User: The target is an ORF6C domain-containing protein from Bacillaceae.

Target sequence: MSMMLSKGEQTRLRIGVSRRVFQFTKDKKEAARLFENLFHDIKEHFGVTSYKEVDRRYLLSAIRFIENWVPKKAS

Starting nanobody, numbered sequentially: QLQLVESGGGLVQAGGSLRLSCTASGSTSYMGWFRQGPGKEREFVASINVGTGSTYYVDSVKGRFTISRDNAKNTLYLQMNSLKSEDTAVYYCAALPSYSKHGEEHWGKGTRVTVSS

Co-folded model of the target and the binder:
Amino acid sequence: MSMMLSKGEQTRLRIGVSRRVFQFTKDKKEAARLFENLFHDIKEHFGVTSYKEVDRRYLLSAIRFIENWVPKKAS
Amino acid sequence: QLQLVESGGGLVQAGGSLRLSCTASGSTSYMGWFRQGPGKEREFVASINVGTGSTYYVDSVKGRFTISRDNAKNTLYLQMNSLKSEDTAVYYCAALPSYSKHGEEHWGKGTRVTVSS
């Protein structure tokens, strides 16, 4: 049974995170903080210890979550 | 329950074009296309955020495939140009209902695309 994301699907999520973070900042230090926050929020939201462990059946939900995510300090 | 119906698949020669359609029975917040080739795992192809219009494509189809949506018809499209034999697969439409925040994707039954060389 394949409940795990394929490597291509994992890459899709990682690229999505990168695209989202860079919508909020171009500064490398701030981007690093936002990466940490977004990966943390994914893990909390989906109850996993790594974004790679998001159940394959929730791939679009994870993508949507990433695309709607905002930093706690964003304005 | 949200239902998705794909159409537009068929047999086409390499270099040709096809346009796939997927009509949703209700409002969606996110939609995408997946495909499964013979003996392969299902793979993501393209997605669109219905609210923002933001799109994403896997590298293997960038520049050849275009995802788009007609909101009035609840219909998702995949324009596939410059088709290669490697694009041969059953193509599946997937979507999230607008009311679902964390639910599983809903899936169509697929439409077959065969690219002959």

All structures and binding effects here are computed predictions, untested by experiment.

The binder's Y56 rests against the target's R12 and I15. What does Y56H do?

Expert: The mutant is predicted to bind worse. It has no reliable bound arrangement, so its contacts are unknown, but the smaller, more polar ring probably covers this patch less well.

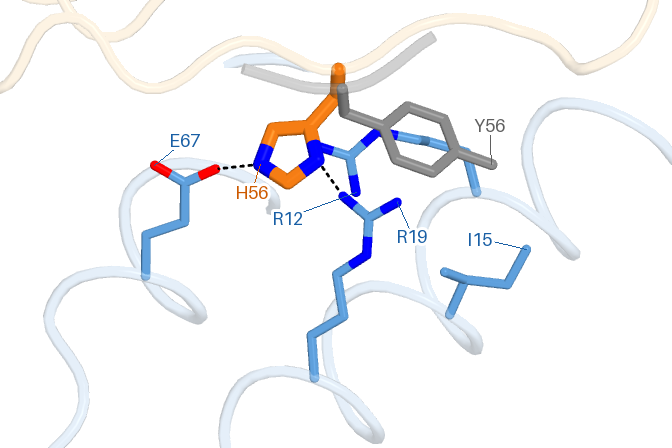
Y56H, with the old side chain in gray, the new one in orange, and target residues R12, I15, R19 and E67 in blue. Each close-up shows one of several predicted models, with close polar atoms joined by dashes; some don't hold up in repeat predictions, and the text doesn't count them.

User: The binder's N49 hydrogen-bonds to the target's E67. What about N49A?

Expert: It ranks worse, and the nanobody's placement becomes uncertain. Alanine has no amide to donate a hydrogen bond to the carboxylate, which likely explains the loss.

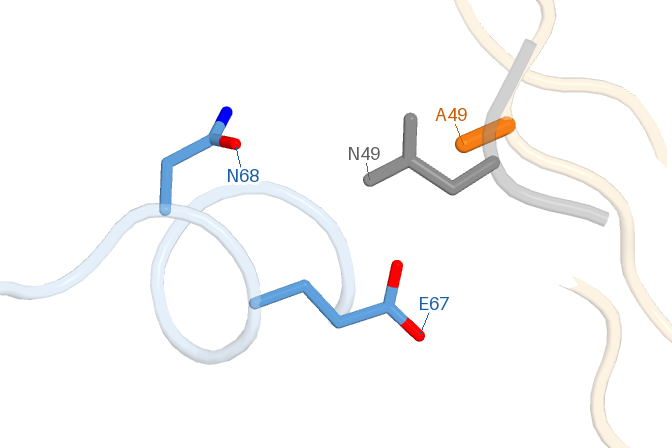
N49A beside the target's E67 and N68.

User: The binder's L96 lies against the target's L60, S61 and R64. How does L96V fare?

Expert: The modelled interface improves greatly, and this becomes the best design so far. Valine still touches L60 and R64 but no longer reaches S61. A shorter hydrophobic side chain may let the nanobody settle more comfortably against this helix.

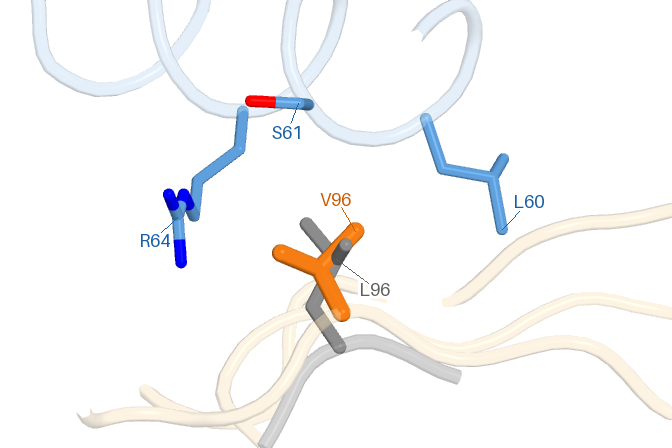
L96V with the target's L60, S61 and R64.

User: With V96 carried forward, what about S54R? The serine only grazes the target's R19 and E67.

Expert: This edit is predicted to destabilize the complex severely. No dependable binding geometry emerges. A long, positive side chain may crowd the site or repel R19, despite the acidic E67 nearby.

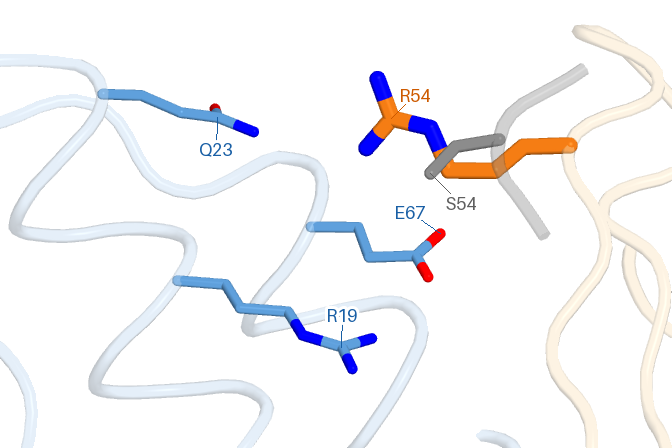
S54R near the target's R19, Q23 and E67.

User: The binder's S29 hydrogen-bonds to the target's R64. What happens with S29D?

Expert: Predicted binding is about the same, so serine stays. Aspartate makes a salt bridge with R64, but the cost of pulling water away from the charges may cancel the gain.

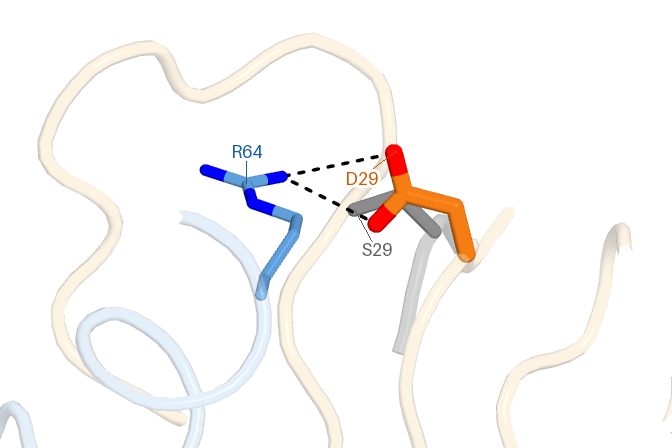
S29D and the target's R64.

User: And Y99S? The binder's Y99 has no persistent contact with the target.

Expert: The mutant ranks about level and is not kept. Serine makes no lasting contact either, suggesting that this side chain contributes little to the interface.

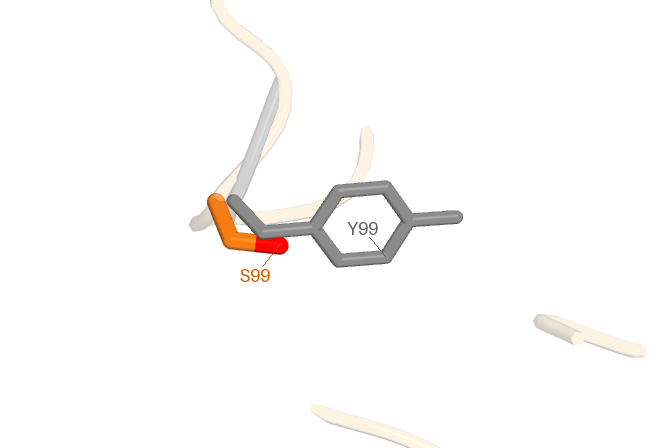
Y99S, with no target residue close enough to draw.

User: The binder's H102 touches and hydrogen-bonds to the target's H45. What does H102W do?

Expert: It is expected to reduce affinity. Tryptophan loses H45 and merely brushes the target's Y58 and S61. Its double ring is perhaps too bulky to sit where histidine does.

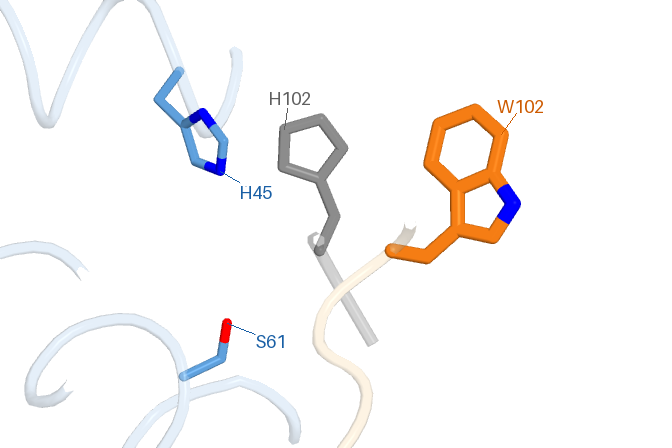
H102W with the target's H45 and S61.

User: The binder's E104 lies against the target's R57 and Y58, forming a salt bridge with R57. What about E104V?

Expert: It ranks far worse, and no convincing complex is modelled. Valine has neither glutamate's charge nor its reach, so losing the pairing with R57 is a likely cause.

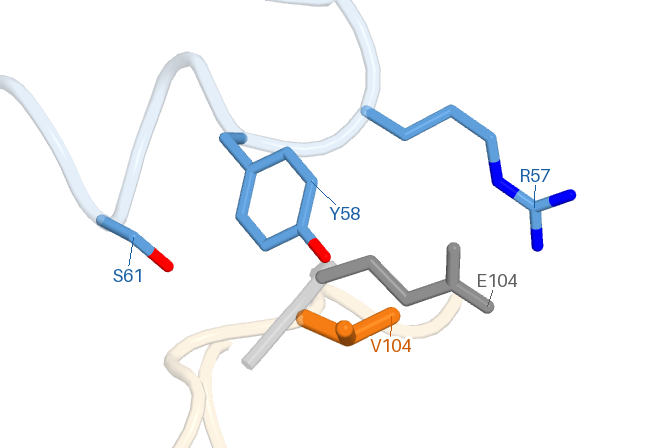
E104V beside the target's R57, Y58 and S61.

User: Back at the binder's S29, which hydrogen-bonds to the target's R64, how does S29R compare?

Expert: This mutant is predicted to bind much worse, with its position on the target unresolved. Since serine and aspartate are both tolerated, repulsion between the new arginine and R64 is plausible, as is crowding.

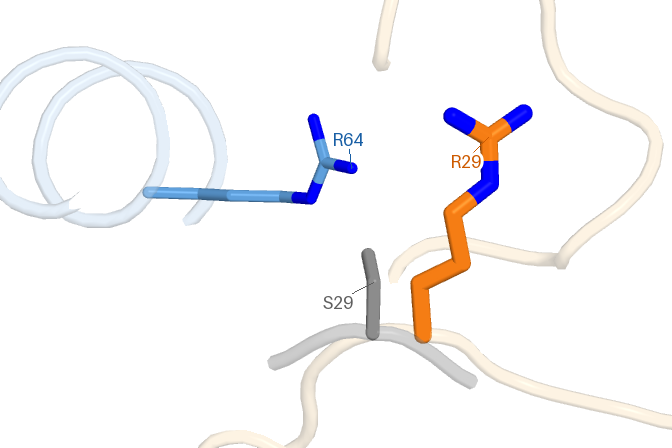
S29R and the target's R64.

User: The binder's E105 touches the target's R57 and L60, hydrogen-bonds to the backbone of L59 and L60, and pairs backbone to backbone with R57. What does E105Q do?

Expert: It is predicted to stabilize the complex, and joins V96 in the best design so far. Glutamine keeps those contacts and adds a hydrogen bond to the backbone of the target's R56. That may be the benefit, since an amide can donate to a backbone carbonyl and a carboxylate cannot. A close approach of like charges, the binder's R42 and the target's R56, also disappears.

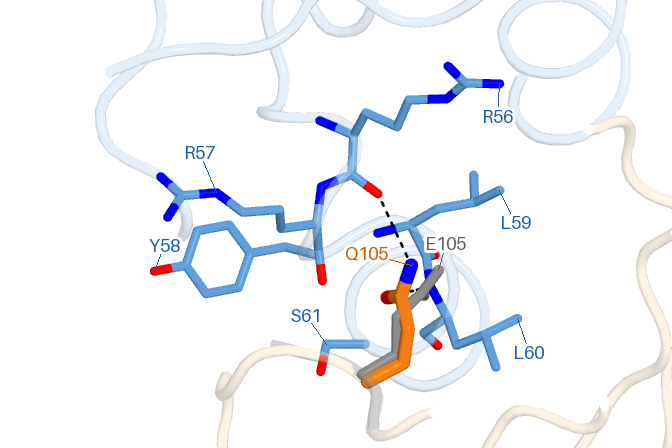
E105Q along the target's R56 to S61.

User: On that background, what about G103F? The glycine's backbone hydrogen-bonds to the target's S61.

Expert: The modelled interface deteriorates sharply. Phenylalanine keeps that bond and meets the target's H45, F46 and Y58, while the binder's Q105 gains a bond to Y58's backbone. However, the binder's S100 and K101 lose their backbone bonds to the target's R64, and the binder's Y56 parts from the target's R19. Accommodating the ring seems to displace the loop, costing more than the new contacts return.

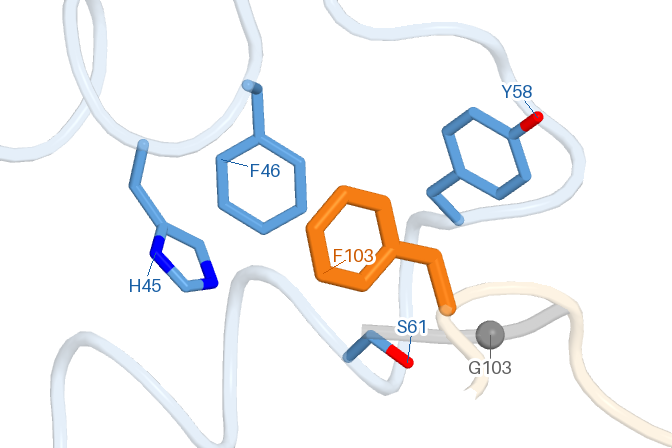
G103F among the target's H45, F46, Y58 and S61.

User: The binder's Y56 now rests on the target's R12, I15 and R19. What happens with Y56A?

Expert: It is expected to reduce affinity greatly. Alanine scarcely reaches R12 and R19, and the binder's P97 loses a backbone hydrogen bond to the target's R64. Together with Y56H, this suggests that the patch needs tyrosine's broad ring.

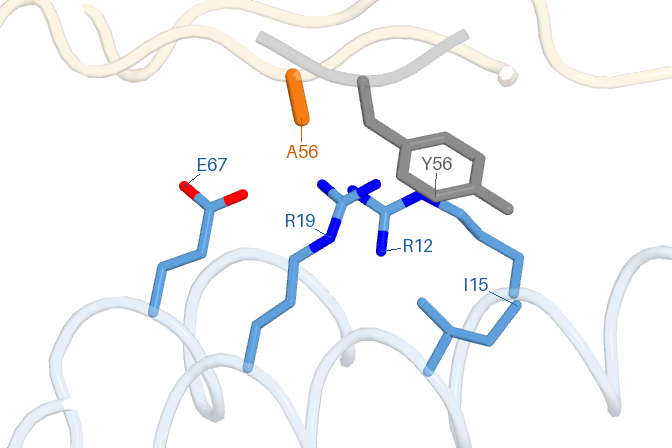
Y56A with the target's R12, I15, R19 and E67.

User: The backbone of the binder's K101 hydrogen-bonds to the target's R64. How does K101N fare?

Expert: It ranks about the same, so lysine stays. Asparagine leans on R64 and bonds through its backbone to the target's S61, while the binder's H102 gains a hydrogen bond to the target's H45. The binder's V96 and P97 lose their R64 contacts, so the changes appear to balance.

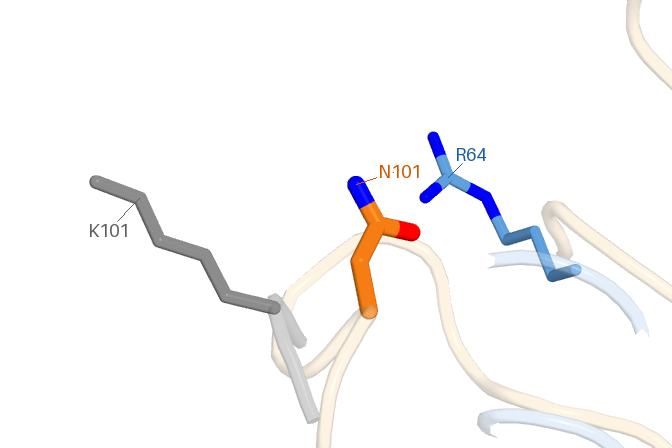
K101N beside the target's R64.

User: The binder's S29 still hydrogen-bonds to the target's R64. What does S29D do with Q105 present?

Expert: Expected affinity is again essentially unchanged, and the edit is not kept. The salt bridge with R64 forms as before, apparently worth no more than serine's hydrogen bond.

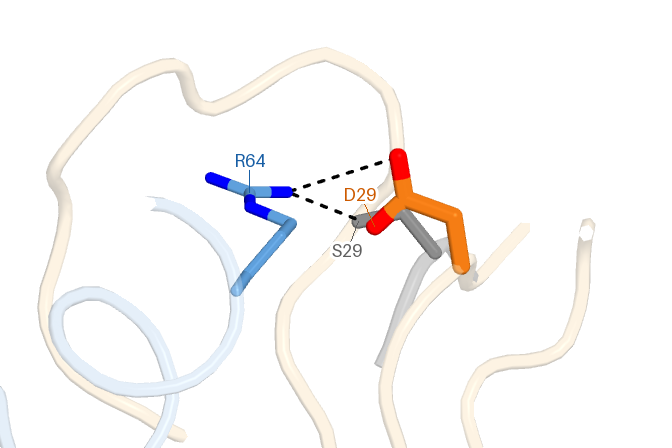
S29D in the Q105 background, with the target's R64.

User: The binder's Q105 bonds to the target's backbone at R56, R57, L59 and L60, and lies against R57 and L60. What about Q105D?

Expert: Predicted binding holds steady, and glutamine stays. Aspartate loses the R56 bond but touches the target's Y58 and bonds to both the backbone and side chain of S61. The binder's R42 again approaches the positive R56, and its K101 loses the backbone bond to the target's R64. The S61 bonds may offset these costs, so negative charge alone seems not to explain why glutamate ranks below glutamine.

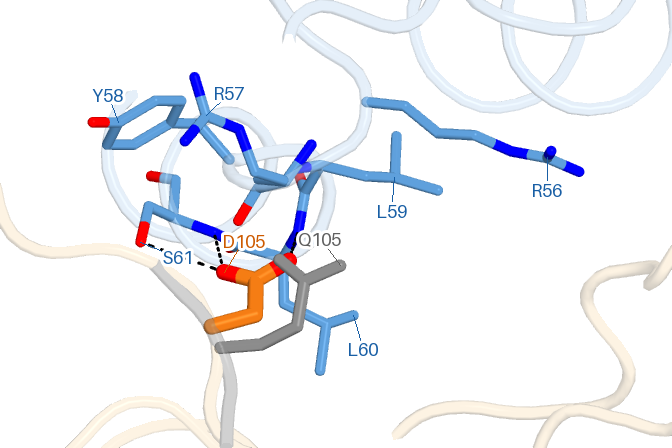
Q105D along the target's R56 to S61.

User: What does N49K do to the binder, where asparagine hydrogen-bonds to the target's E67?

Expert: It is predicted to destabilize the complex strongly, leaving no trustworthy bound structure. Lysine could in principle pair with E67, but may be too long for the space. With alanine also ranking worse, the position seems to prefer a compact hydrogen-bond donor.

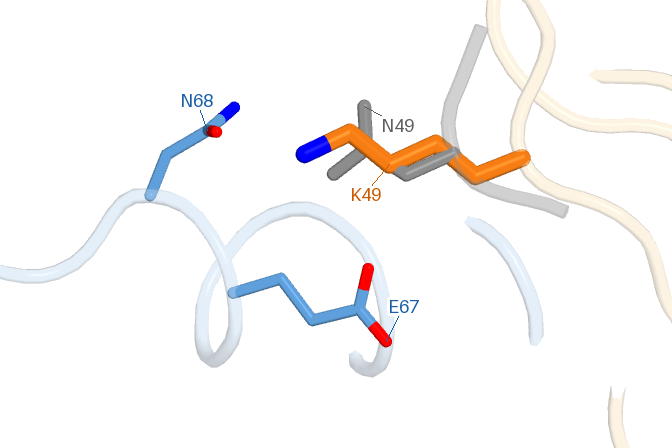
N49K near the target's E67 and N68.

User: In the best design so far, H102 sits against the target's H45 and F46. How does H102Y compare?

Expert: The two rank about equally, so histidine stays. Tyrosine touches the target's H45, S61, R64 and F65, and its backbone bonds to S61. R64 gains packing from the binder's S29 but loses contacts with V96, P97 and S100. Unlike tryptophan, tyrosine retains H45, which may be why it is tolerated.

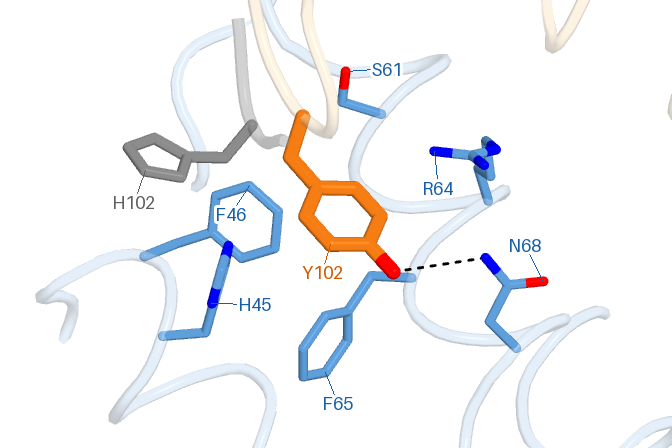
H102Y among the target's H45, F46, S61, R64, F65 and N68.

User: And G103P, at the binder glycine whose backbone bonds to the target's S61?

Expert: The modelled interface is about as good as before, and glycine stays. Proline preserves the S61 bond without changing contacts elsewhere. This suggests that compactness matters more here than glycine's flexibility.

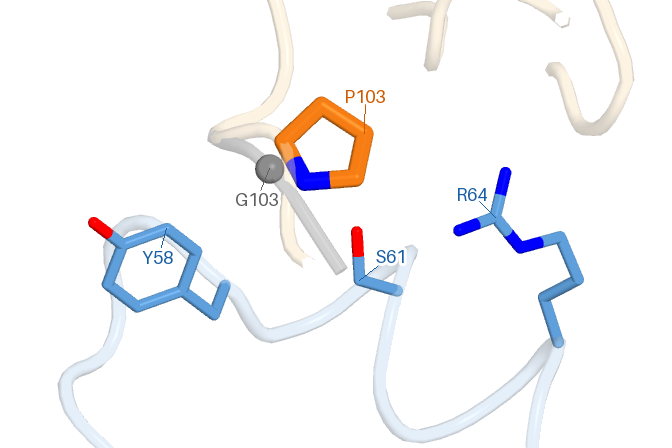
G103P with the target's Y58, S61 and R64.

User: What about Q105T? The glutamine touches the target's R57 and L60 and bonds to the backbone of R56, R57, L59 and L60.

Expert: The mutant is predicted to bind far worse and cannot be placed with confidence. Glutamate, glutamine and aspartate all bond to the backbone of L59 and L60 and all end in a carboxylate or amide. Threonine's short, branched side chain probably cannot take over that role.

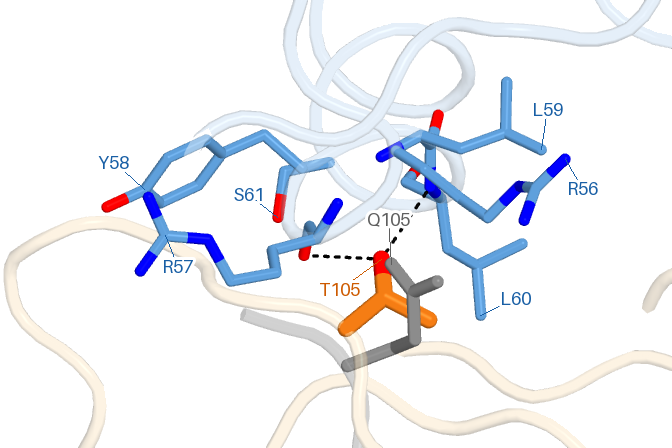
Q105T along the target's R56 to S61.

User: Which design is best overall?

Expert: The one carrying L96V and E105Q. It ranks far better than the start, and its interface is predicted with confidence.

Final sequence: QLQLVESGGGLVQAGGSLRLSCTASGSTSYMGWFRQGPGKEREFVASINVGTGSTYYVDSVKGRFTISRDNAKNTLYLQMNSLKSEDTAVYYCAAVPSYSKHGEQHWGKGTRVTVSS

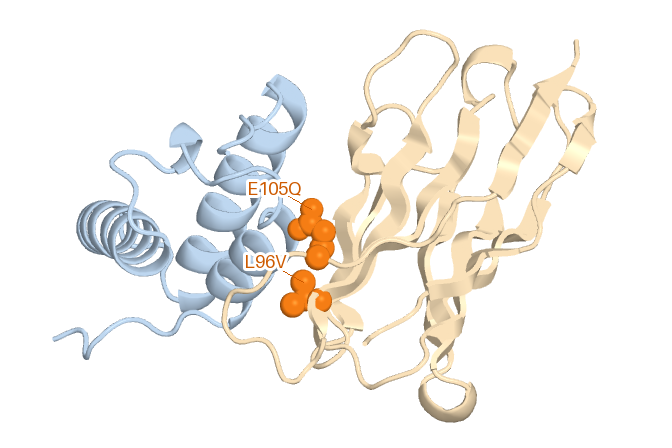
The whole final complex, with the target in pale blue, the binder in pale orange, and the side chains changed by L96V and E105Q as orange spheres.

User: What does this target want from a binder?

Expert: The predictions favor a compact hydrophobic side chain at binder position 96, with valine well ahead of leucine against the target's L60 and R64. Position 105 suits a group that hydrogen-bonds to the target's backbone around L59 and L60, with glutamine and aspartate doing about equally well. They also favor keeping the binder's acidic E104 against the target's R57, its aromatic Y56 across R12, I15 and R19, and its small amide N49 beside E67. The binder's Y30 and F34 cover the target's L60 too, though no mutant tests them.

The binder loop from 97 to 103 holds the target's S61 and R64 through backbone bonds, and is modelled best with glycine or proline at 103 and histidine or tyrosine at 102. Binder positions 99 and 101 tolerate the edits tried.

The predictions argue against long, positive side chains at binder positions 29, 49 and 54, tryptophan at 102, phenylalanine at 103, threonine at 105, and smaller replacements at 49, 56 and 104. An added salt bridge or extra packing need not improve predicted binding, especially when existing backbone bonds are lost in exchange.